# Editing a minibinder against a VapC45 PIN-like domain

A phenylalanine on a loop near the end of the target chain offers a large aromatic ring beside a mostly helical site. The target is a VapC45 PIN-like domain-containing protein from Nocardiaceae, and the binder has 65 residues in two helices. Every structure and binding effect here is computed, not measured.

Target sequence: MKFFLDENLDQTLPKHLESIFTSKKREQPHEFIGVKNIDAKGVADVALFPLAAQARVNVFVTGDINQMKRPLERRACRDAGLHWLGVHLETKARGYHVLAGPAAALIHGLPFVLDRLEQSTQPQLFLLRKLERNFTQAFKLTEDL

Starting binder: MSDREEFIRFLEVIIEIFEDLIAHYERLLEANRGNPEARERIRARIEFARESKAEIIELLEEVEQ

Predicted starting complex, target first:
């Protein structure tokens, strides 16, 4: 699967996540890219979805957890054929924990996303639970786009 | 800092996050001594966090070799 990390996520994350998910324990490598990989720095959200689709992204990952509540952005994401994955940002963290908090949530939650995607035939919306609230379910919300 | 050193530091911080999470849940477990149902749910959270932590520790050990 190919994941695109939106500009509101730290742009060093794609490299780190790719290294984690390409380790010898993973059966299939996953690709993680950021805004520079598709020359999309500063591009408005609605226009960003088709650019990501042109780059053959499968999953759009963002820290803007309310993005899919906005009708134009939701429609653009669905029309681009993208799955959407929301991740909570670390608003109370400082230093390197600002980077690592969303990463830990993704490391913990992506196996559940991938399991759901194996059975999906249309674009899906996933909103990951905050890590501290992850009981036995990875998602706060999951639905068809 | 080299790419390898940066990745090691990143993994170390992730391990710290899971350690803090486990410590949080252990305090919550103690605070719920009279509630067996809540304690069972909290123990499941601890187990899940420990499994995630163990995965990252193993990866860190591989990278450090």
């Amino acid at each position: 699967m190919k994941f695109f990390l939106d500009e509101n996520l730290d742009q060093t994350l794609p490299k780190h996540l790719e290294s984690i998910f390409t380790s010898k324990k993973r059966e299939q490598p996953h690709e993680f890219i950021g805004v520079k990989n598709i020359d999309a720095k500063g591009v408005a959200d609605v226009a960003l979805f088709p650019l990501a689709a042109q780059a053959r992204v499968n999953v759009f990952v963002t820290g803007d957890i309310n993005q899919m509540k906005r009708p134009l952005e939701r429609r653009a994401c669905r029309d681009a054929g993208l799955h959407w994955l929301g991740v909570h940002l670390e608003t109370k963290a400082r230093g390197y924990h600002v980077l690592a908090g969303p990463a830990a949530a993704l490391i913990h939650g992506l196996p559940f996303v991938l399991d759901r995607l194996e059975q999906s035939t249309q674009p899906q919306l996933f909103l990951l639970r905050k890590l501290e609230r992850n009981f036995t379910q990875a998602f706060k919300l999951t639905e068809d786009l | 800092m080299s790419d390898r050193e940066e990745f090691i530091r990143f993994l170390e911080v992730i391990i710290e996050i899971f350690e803090d999470l486990i410590a949080h849940y252990e305090r919550l477990l103690e605070a719920n001594r009279g509630n067996p149902e809540a304690r069972e749910r909290i123990r499941a959270r601890i187990e899940f966090a420990r499994e995630s932590k163990a995965e990252i520790i193993e990866l860190l050990e591989e990278v450090e070799q």

Each design edits the incumbent, the best binder so far, and its edits are kept only if it replaces that incumbent. Edited positions belong to the binder, and the residues they touch belong to the target.

## Design 1

On the first helix, F18 rests against target A104 and L131; on the second, F48 covers H108 and F112. What follows from F to E at position 18 and F to N at position 48?

Result: Predicted affinity is much higher, and both edits are kept. E18 hydrogen-bonds to target H108, which N48 only grazes, and binder R45 gains a hydrogen bond to the N134 backbone. The histidine may prefer a polar partner to an aromatic cover, though neither edit is tested alone.

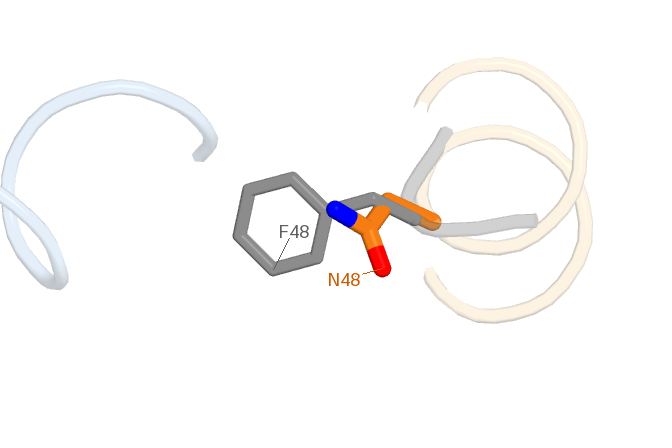
F to N at position 48, with the old binder overlaid on the new pose and no target residue near enough to draw; close-ups show old side chains gray, new ones orange and target residues blue. Dashes in these pictures mark polar contacts in a single prediction; the text follows the consensus of the predictions, so the two can differ.

## Design 2

F7 touches target H16 and S19, Y25 hydrogen-bonds to L131 and N134, and R45 contacts F112, N134 and F135. How do F to H at position 7, Y to L at position 25 and R to Q at position 45 fare?

Result: The calculation disfavors them. H7 adds hydrogen bonds to H16 and S19, and Q45 bonds to the loop backbone but leaves F112. L25 lies against F135 without the tyrosine's hydrogen bonds, a plausible cost.

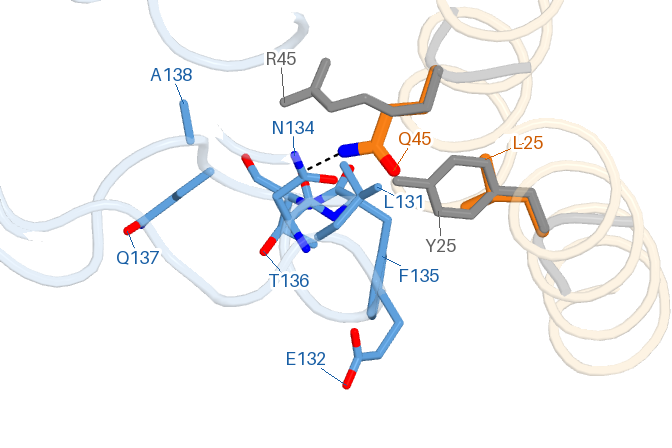
The edits at positions 45 and 25 beside target L131, N134 and F135.

## Design 3

E6 brushes target T12, H16 and Y96, F7 meets H16 and S19, and L21 meets L131. What about E to D at position 6, F to M at position 7 and L to F at position 21?

Result: By the model, binding is far less likely. No reliable pose emerges, so contacts cannot identify the cause.

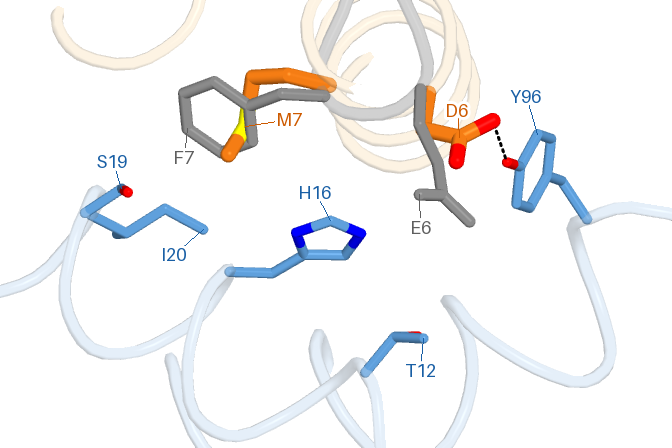
The edits at positions 7 and 6 near target H16, S19 and Y96.

## Design 4

L11 touches target I20, E18 bonds to H108, and E55 has no stable partner. What comes of L to I at position 11, E to Q at position 18 and E to I at position 55?

Result: These edits are expected to reduce affinity sharply, and the binder's placement becomes uncertain. Losing the charge beside H108 could matter, as could adding two beta-branched residues, which suit helices less well.

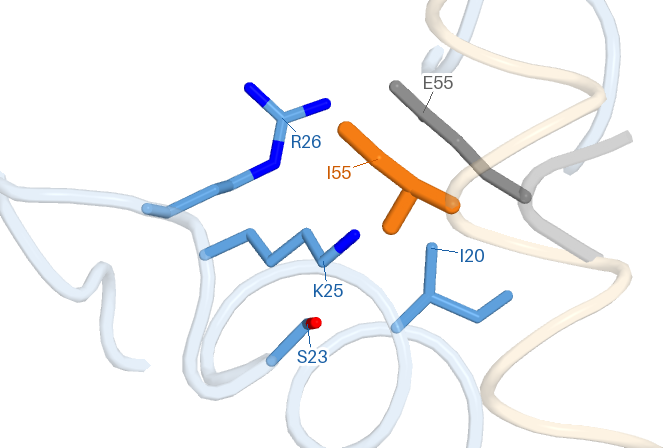
E to I at position 55 near target I20, S23, K25 and R26.

## Design 5

F10 spans target L13, H16, I20, L99, A100 and A103. I14 touches A100, A104 and I107, and L28 touches F135. What happens with F to L at position 10, I to L at position 14 and L to Q at position 28?

Result: The calculation favors this design, which becomes the incumbent. L10 covers just H16, L99 and A100, L14 adds A103, and Q28 stays on F135. Binder R41 gains a hydrogen bond to the T136 backbone. Two leucines may fit this alanine-rich surface better, but the credit cannot be divided among the edits.

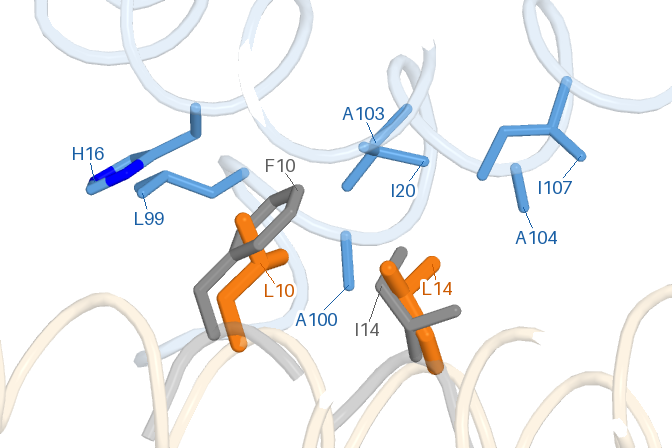
The edits at positions 10 and 14 against target H16, A100, A103 and I107.

## Design 6

M1, at the binder's tip, touches target Y96, while I17 sits on A100 and A104. How does the binder take M to I at position 1 and I to A at position 17?

Result: Predicted affinity is far lower, with no dependable pose. Target alanines barely project from their helix, so a binder alanine opposite them may leave a gap.

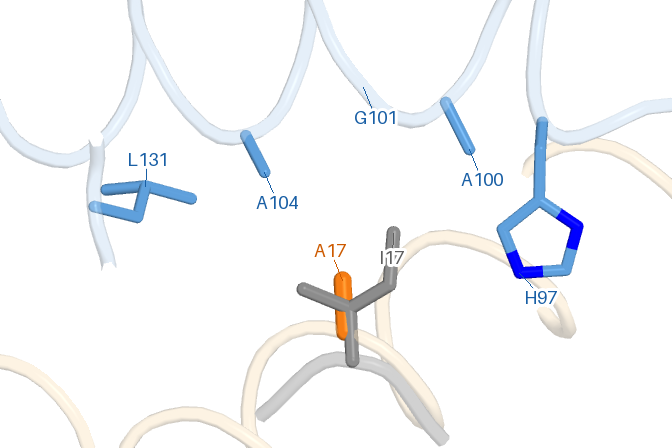
I to A at position 17, overlaid on the earlier pose near target A100 and A104.

## Design 7

A38, on the second helix, only just reaches target T136. What does A to I at position 38 do?

Result: The edit is expected to enhance affinity and is carried forward. I38 packs against F135, while binder R41 and R45 add hydrogen bonds to the F135 backbone and N134. The larger hydrophobic side chain probably helps enclose the ring and settle the binder against the loop.

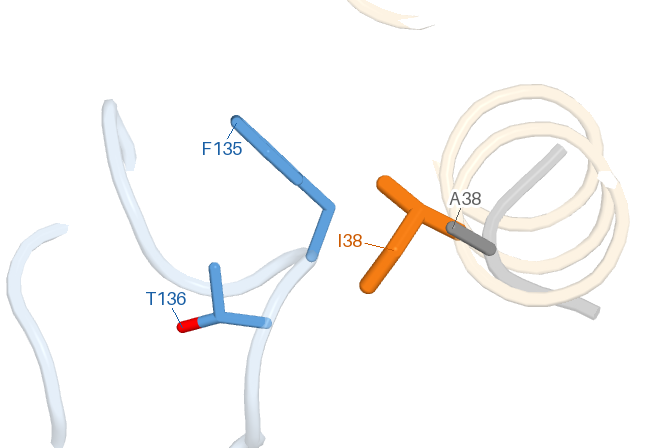
A to I at position 38 beside target F135 and T136.

## Design 8

In the incumbent, E55 forms a salt bridge with target K24. What is the effect of E to P at position 55?

Result: The calculation strongly disfavors it. P55 makes no lasting target contact. Beyond removing the salt bridge, proline lacks the backbone amide hydrogen a helix needs and probably distorts the second helix.

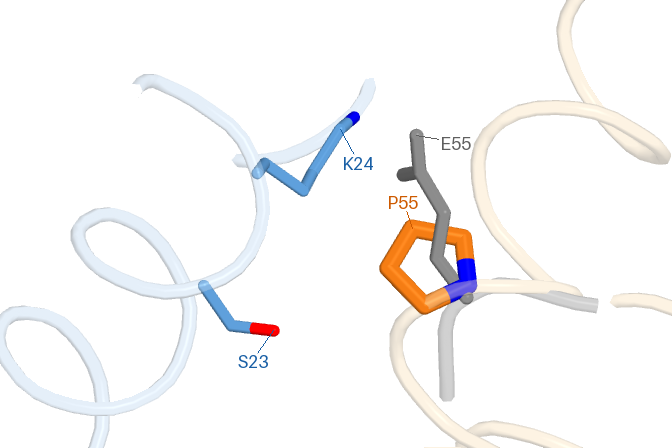
E to P at position 55 near target S23 and K24.

## Design 9

L14 lies on target A100, A103, A104 and I107. How does L to E at position 14 fare?

Result: The model finds binding far less likely and gives no trustworthy pose. This nonpolar patch offers nothing to compensate a buried carboxylate, which likely explains the loss.

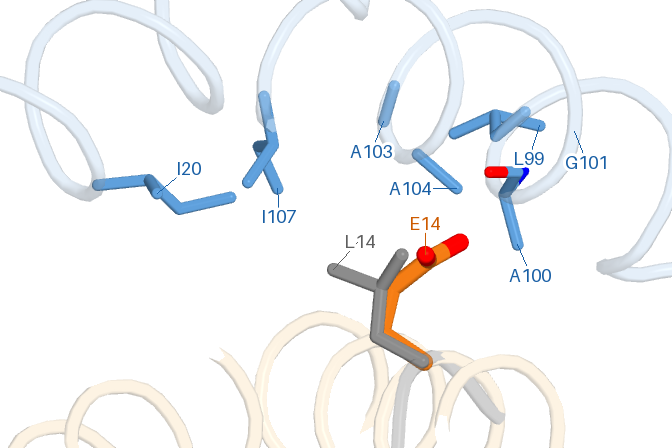
L to E at position 14, overlaid on the earlier pose by target A100, A103, A104 and I107.

## Design 10

L10 contacts target H16, L99 and A100. Y25 bonds to L131 and N134 and touches F135, which N32 skims. What follows from L to R at position 10, Y to V at position 25 and N to D at position 32?

Result: A large reduction in affinity is expected, and the pose is unresolved. Arginine brings charge to a largely nonpolar spot and valine cannot make tyrosine's hydrogen bonds; either could contribute.

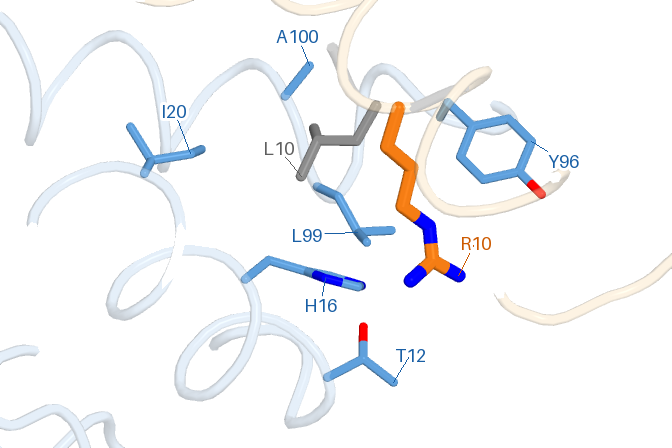
L to R at position 10, overlaid on the earlier pose near target H16, L99 and A100.

## Design 11

F7 covers target H16, S19 and I20, H24 bonds to the E132 backbone, and R45 bonds to N134 while touching F112 and F135. What about F to H at position 7, H to G at position 24 and R to L at position 45?

Result: Predicted affinity is much lower. H7 again hydrogen-bonds to H16 and S19, but G24 merely brushes R133 and L45 retains only F135. A weaker hold on the loop is a likely cause, and glycine may also loosen the helix.

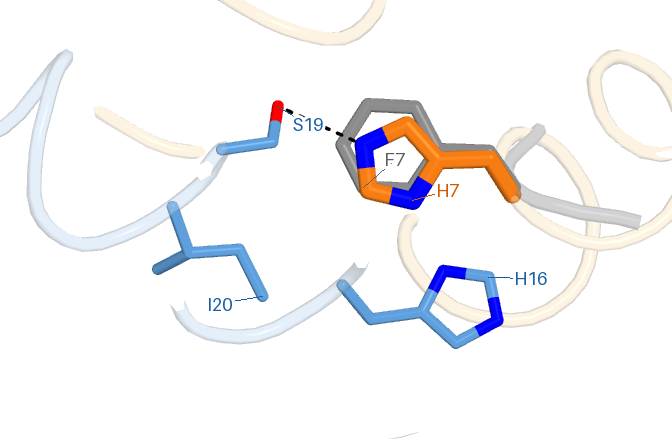
F to H at position 7 beside target H16, S19 and I20.

## Design 12

Y25 hydrogen-bonds to the target's L131 backbone and N134, and leans on F135. What does Y to L at position 25 do alone?

Result: The design is less likely to bind, by the model. L25 still touches F135, but both hydrogen bonds disappear, as does binder R41's bond to the F135 backbone. Hydrophobic contact alone seems insufficient here, which may also explain part of design 2.

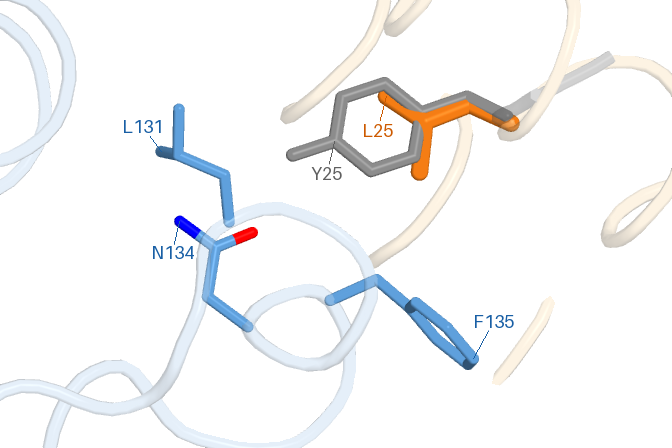
Y to L at position 25 with target L131, N134 and F135.

## Design 13

L10 meets target H16, L99 and A100, Y25 holds L131, N134 and F135, and L59 touches I20 and S23. What comes of L to A at position 10, Y to N at position 25 and L to M at position 59?

Result: This set is heavily disfavored by the calculation, with no clear placement. Alanine may underfill its site, and asparagine, though polar, lacks tyrosine's reach and ring.

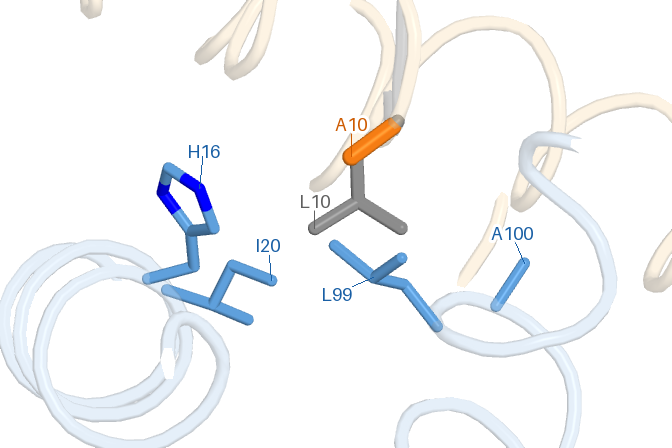
L to A at position 10, overlaid on the earlier pose near target H16, L99 and A100.

## Design 14

E6 hydrogen-bonds to target H16, and R41 to the backbone of F135 and T136. How do E to Y at position 6 and R to N at position 41 fare?

Result: Predicted affinity drops steeply, and no convincing pose remains. Tyrosine may crowd H16, or asparagine may fall short of the loop.

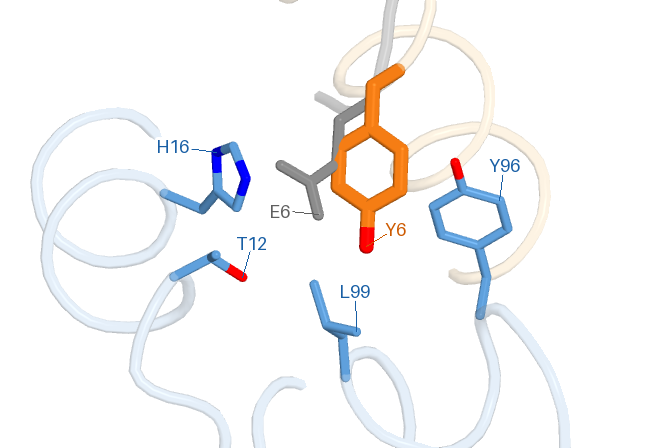
E to Y at position 6, overlaid on the earlier pose near target T12, H16 and Y96.

## Design 15

R9 lies along target Y96, L14 on the patch from A100 to I107, and Q28 on F135. What happens with R to K at position 9, L to F at position 14 and Q to E at position 28?

Result: Binding becomes much less likely, by the model, and the pose is uncertain. Phenylalanine may be too bulky at position 14, although the other edits could be responsible.

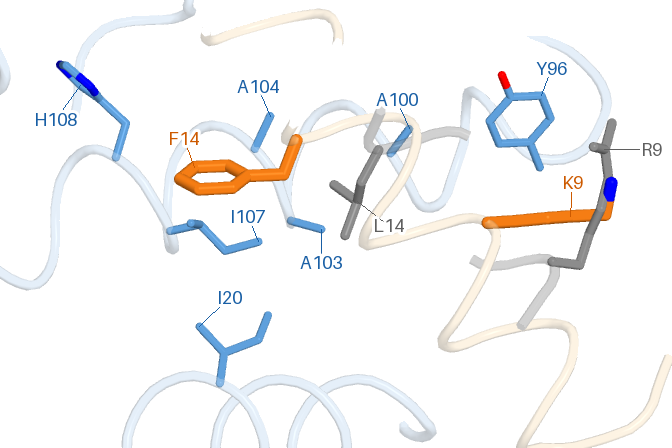
The edits at positions 14 and 9 near target Y96, A100, A104 and I107.

## Design 16

F7 and L59 both touch target I20, with F7 also on H16 and S19, and L59 on S23. What about F to P at position 7 and L to S at position 59?

Result: The pair is expected to reduce affinity greatly, and the model cannot place the binder reliably. Both edits shrink the hydrophobic cover for I20, and proline may disrupt the first helix.

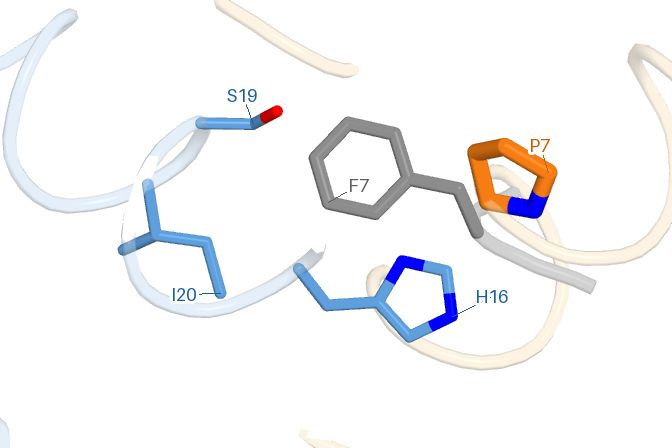
F to P at position 7, overlaid on the earlier pose by target H16, S19 and I20.

## The final binder

Design 7 is the best overall, with far higher predicted affinity than the start and a confidently modelled interface. It carries the edits of designs 1, 5 and 7.

Final sequence: MSDREEFIRLLEVLIEIEEDLIAHYERQLEANRGNPEIRERIRARIENARESKAEIIELLEEVEQ

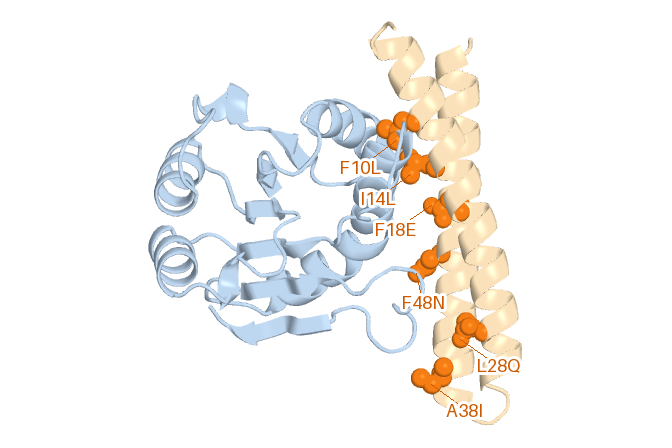
The final complex, with the target pale blue, the binder pale orange and side chains that differ from the start as orange spheres.

## What this target wants

Along the target's helices, the predictions favor medium-sized hydrophobic side chains: binder L10, L14 and I17 over the surface around A100, with F7, L11 and L59 covering I20. Acidic residues flank this core, with binder E18 at H108, E6 at H16 and E55 at K24.

At the target's loop, the predictions favor both packing and hydrogen bonding. Binder I38 packs on F135, while H24, Y25, R41 and R45 bond to the stretch from L131 to T136, largely through its backbone.

Single edits give the firmest guidance: the predictions favor isoleucine over alanine at position 38 and tyrosine over leucine at 25, and argue against glutamate at 14 and proline at 55. Combined edits suggest, less certainly, avoiding alanine at 10 or 17, arginine at 10, an aromatic ring at 14 and shorter replacements for the arginines at 41 and 45.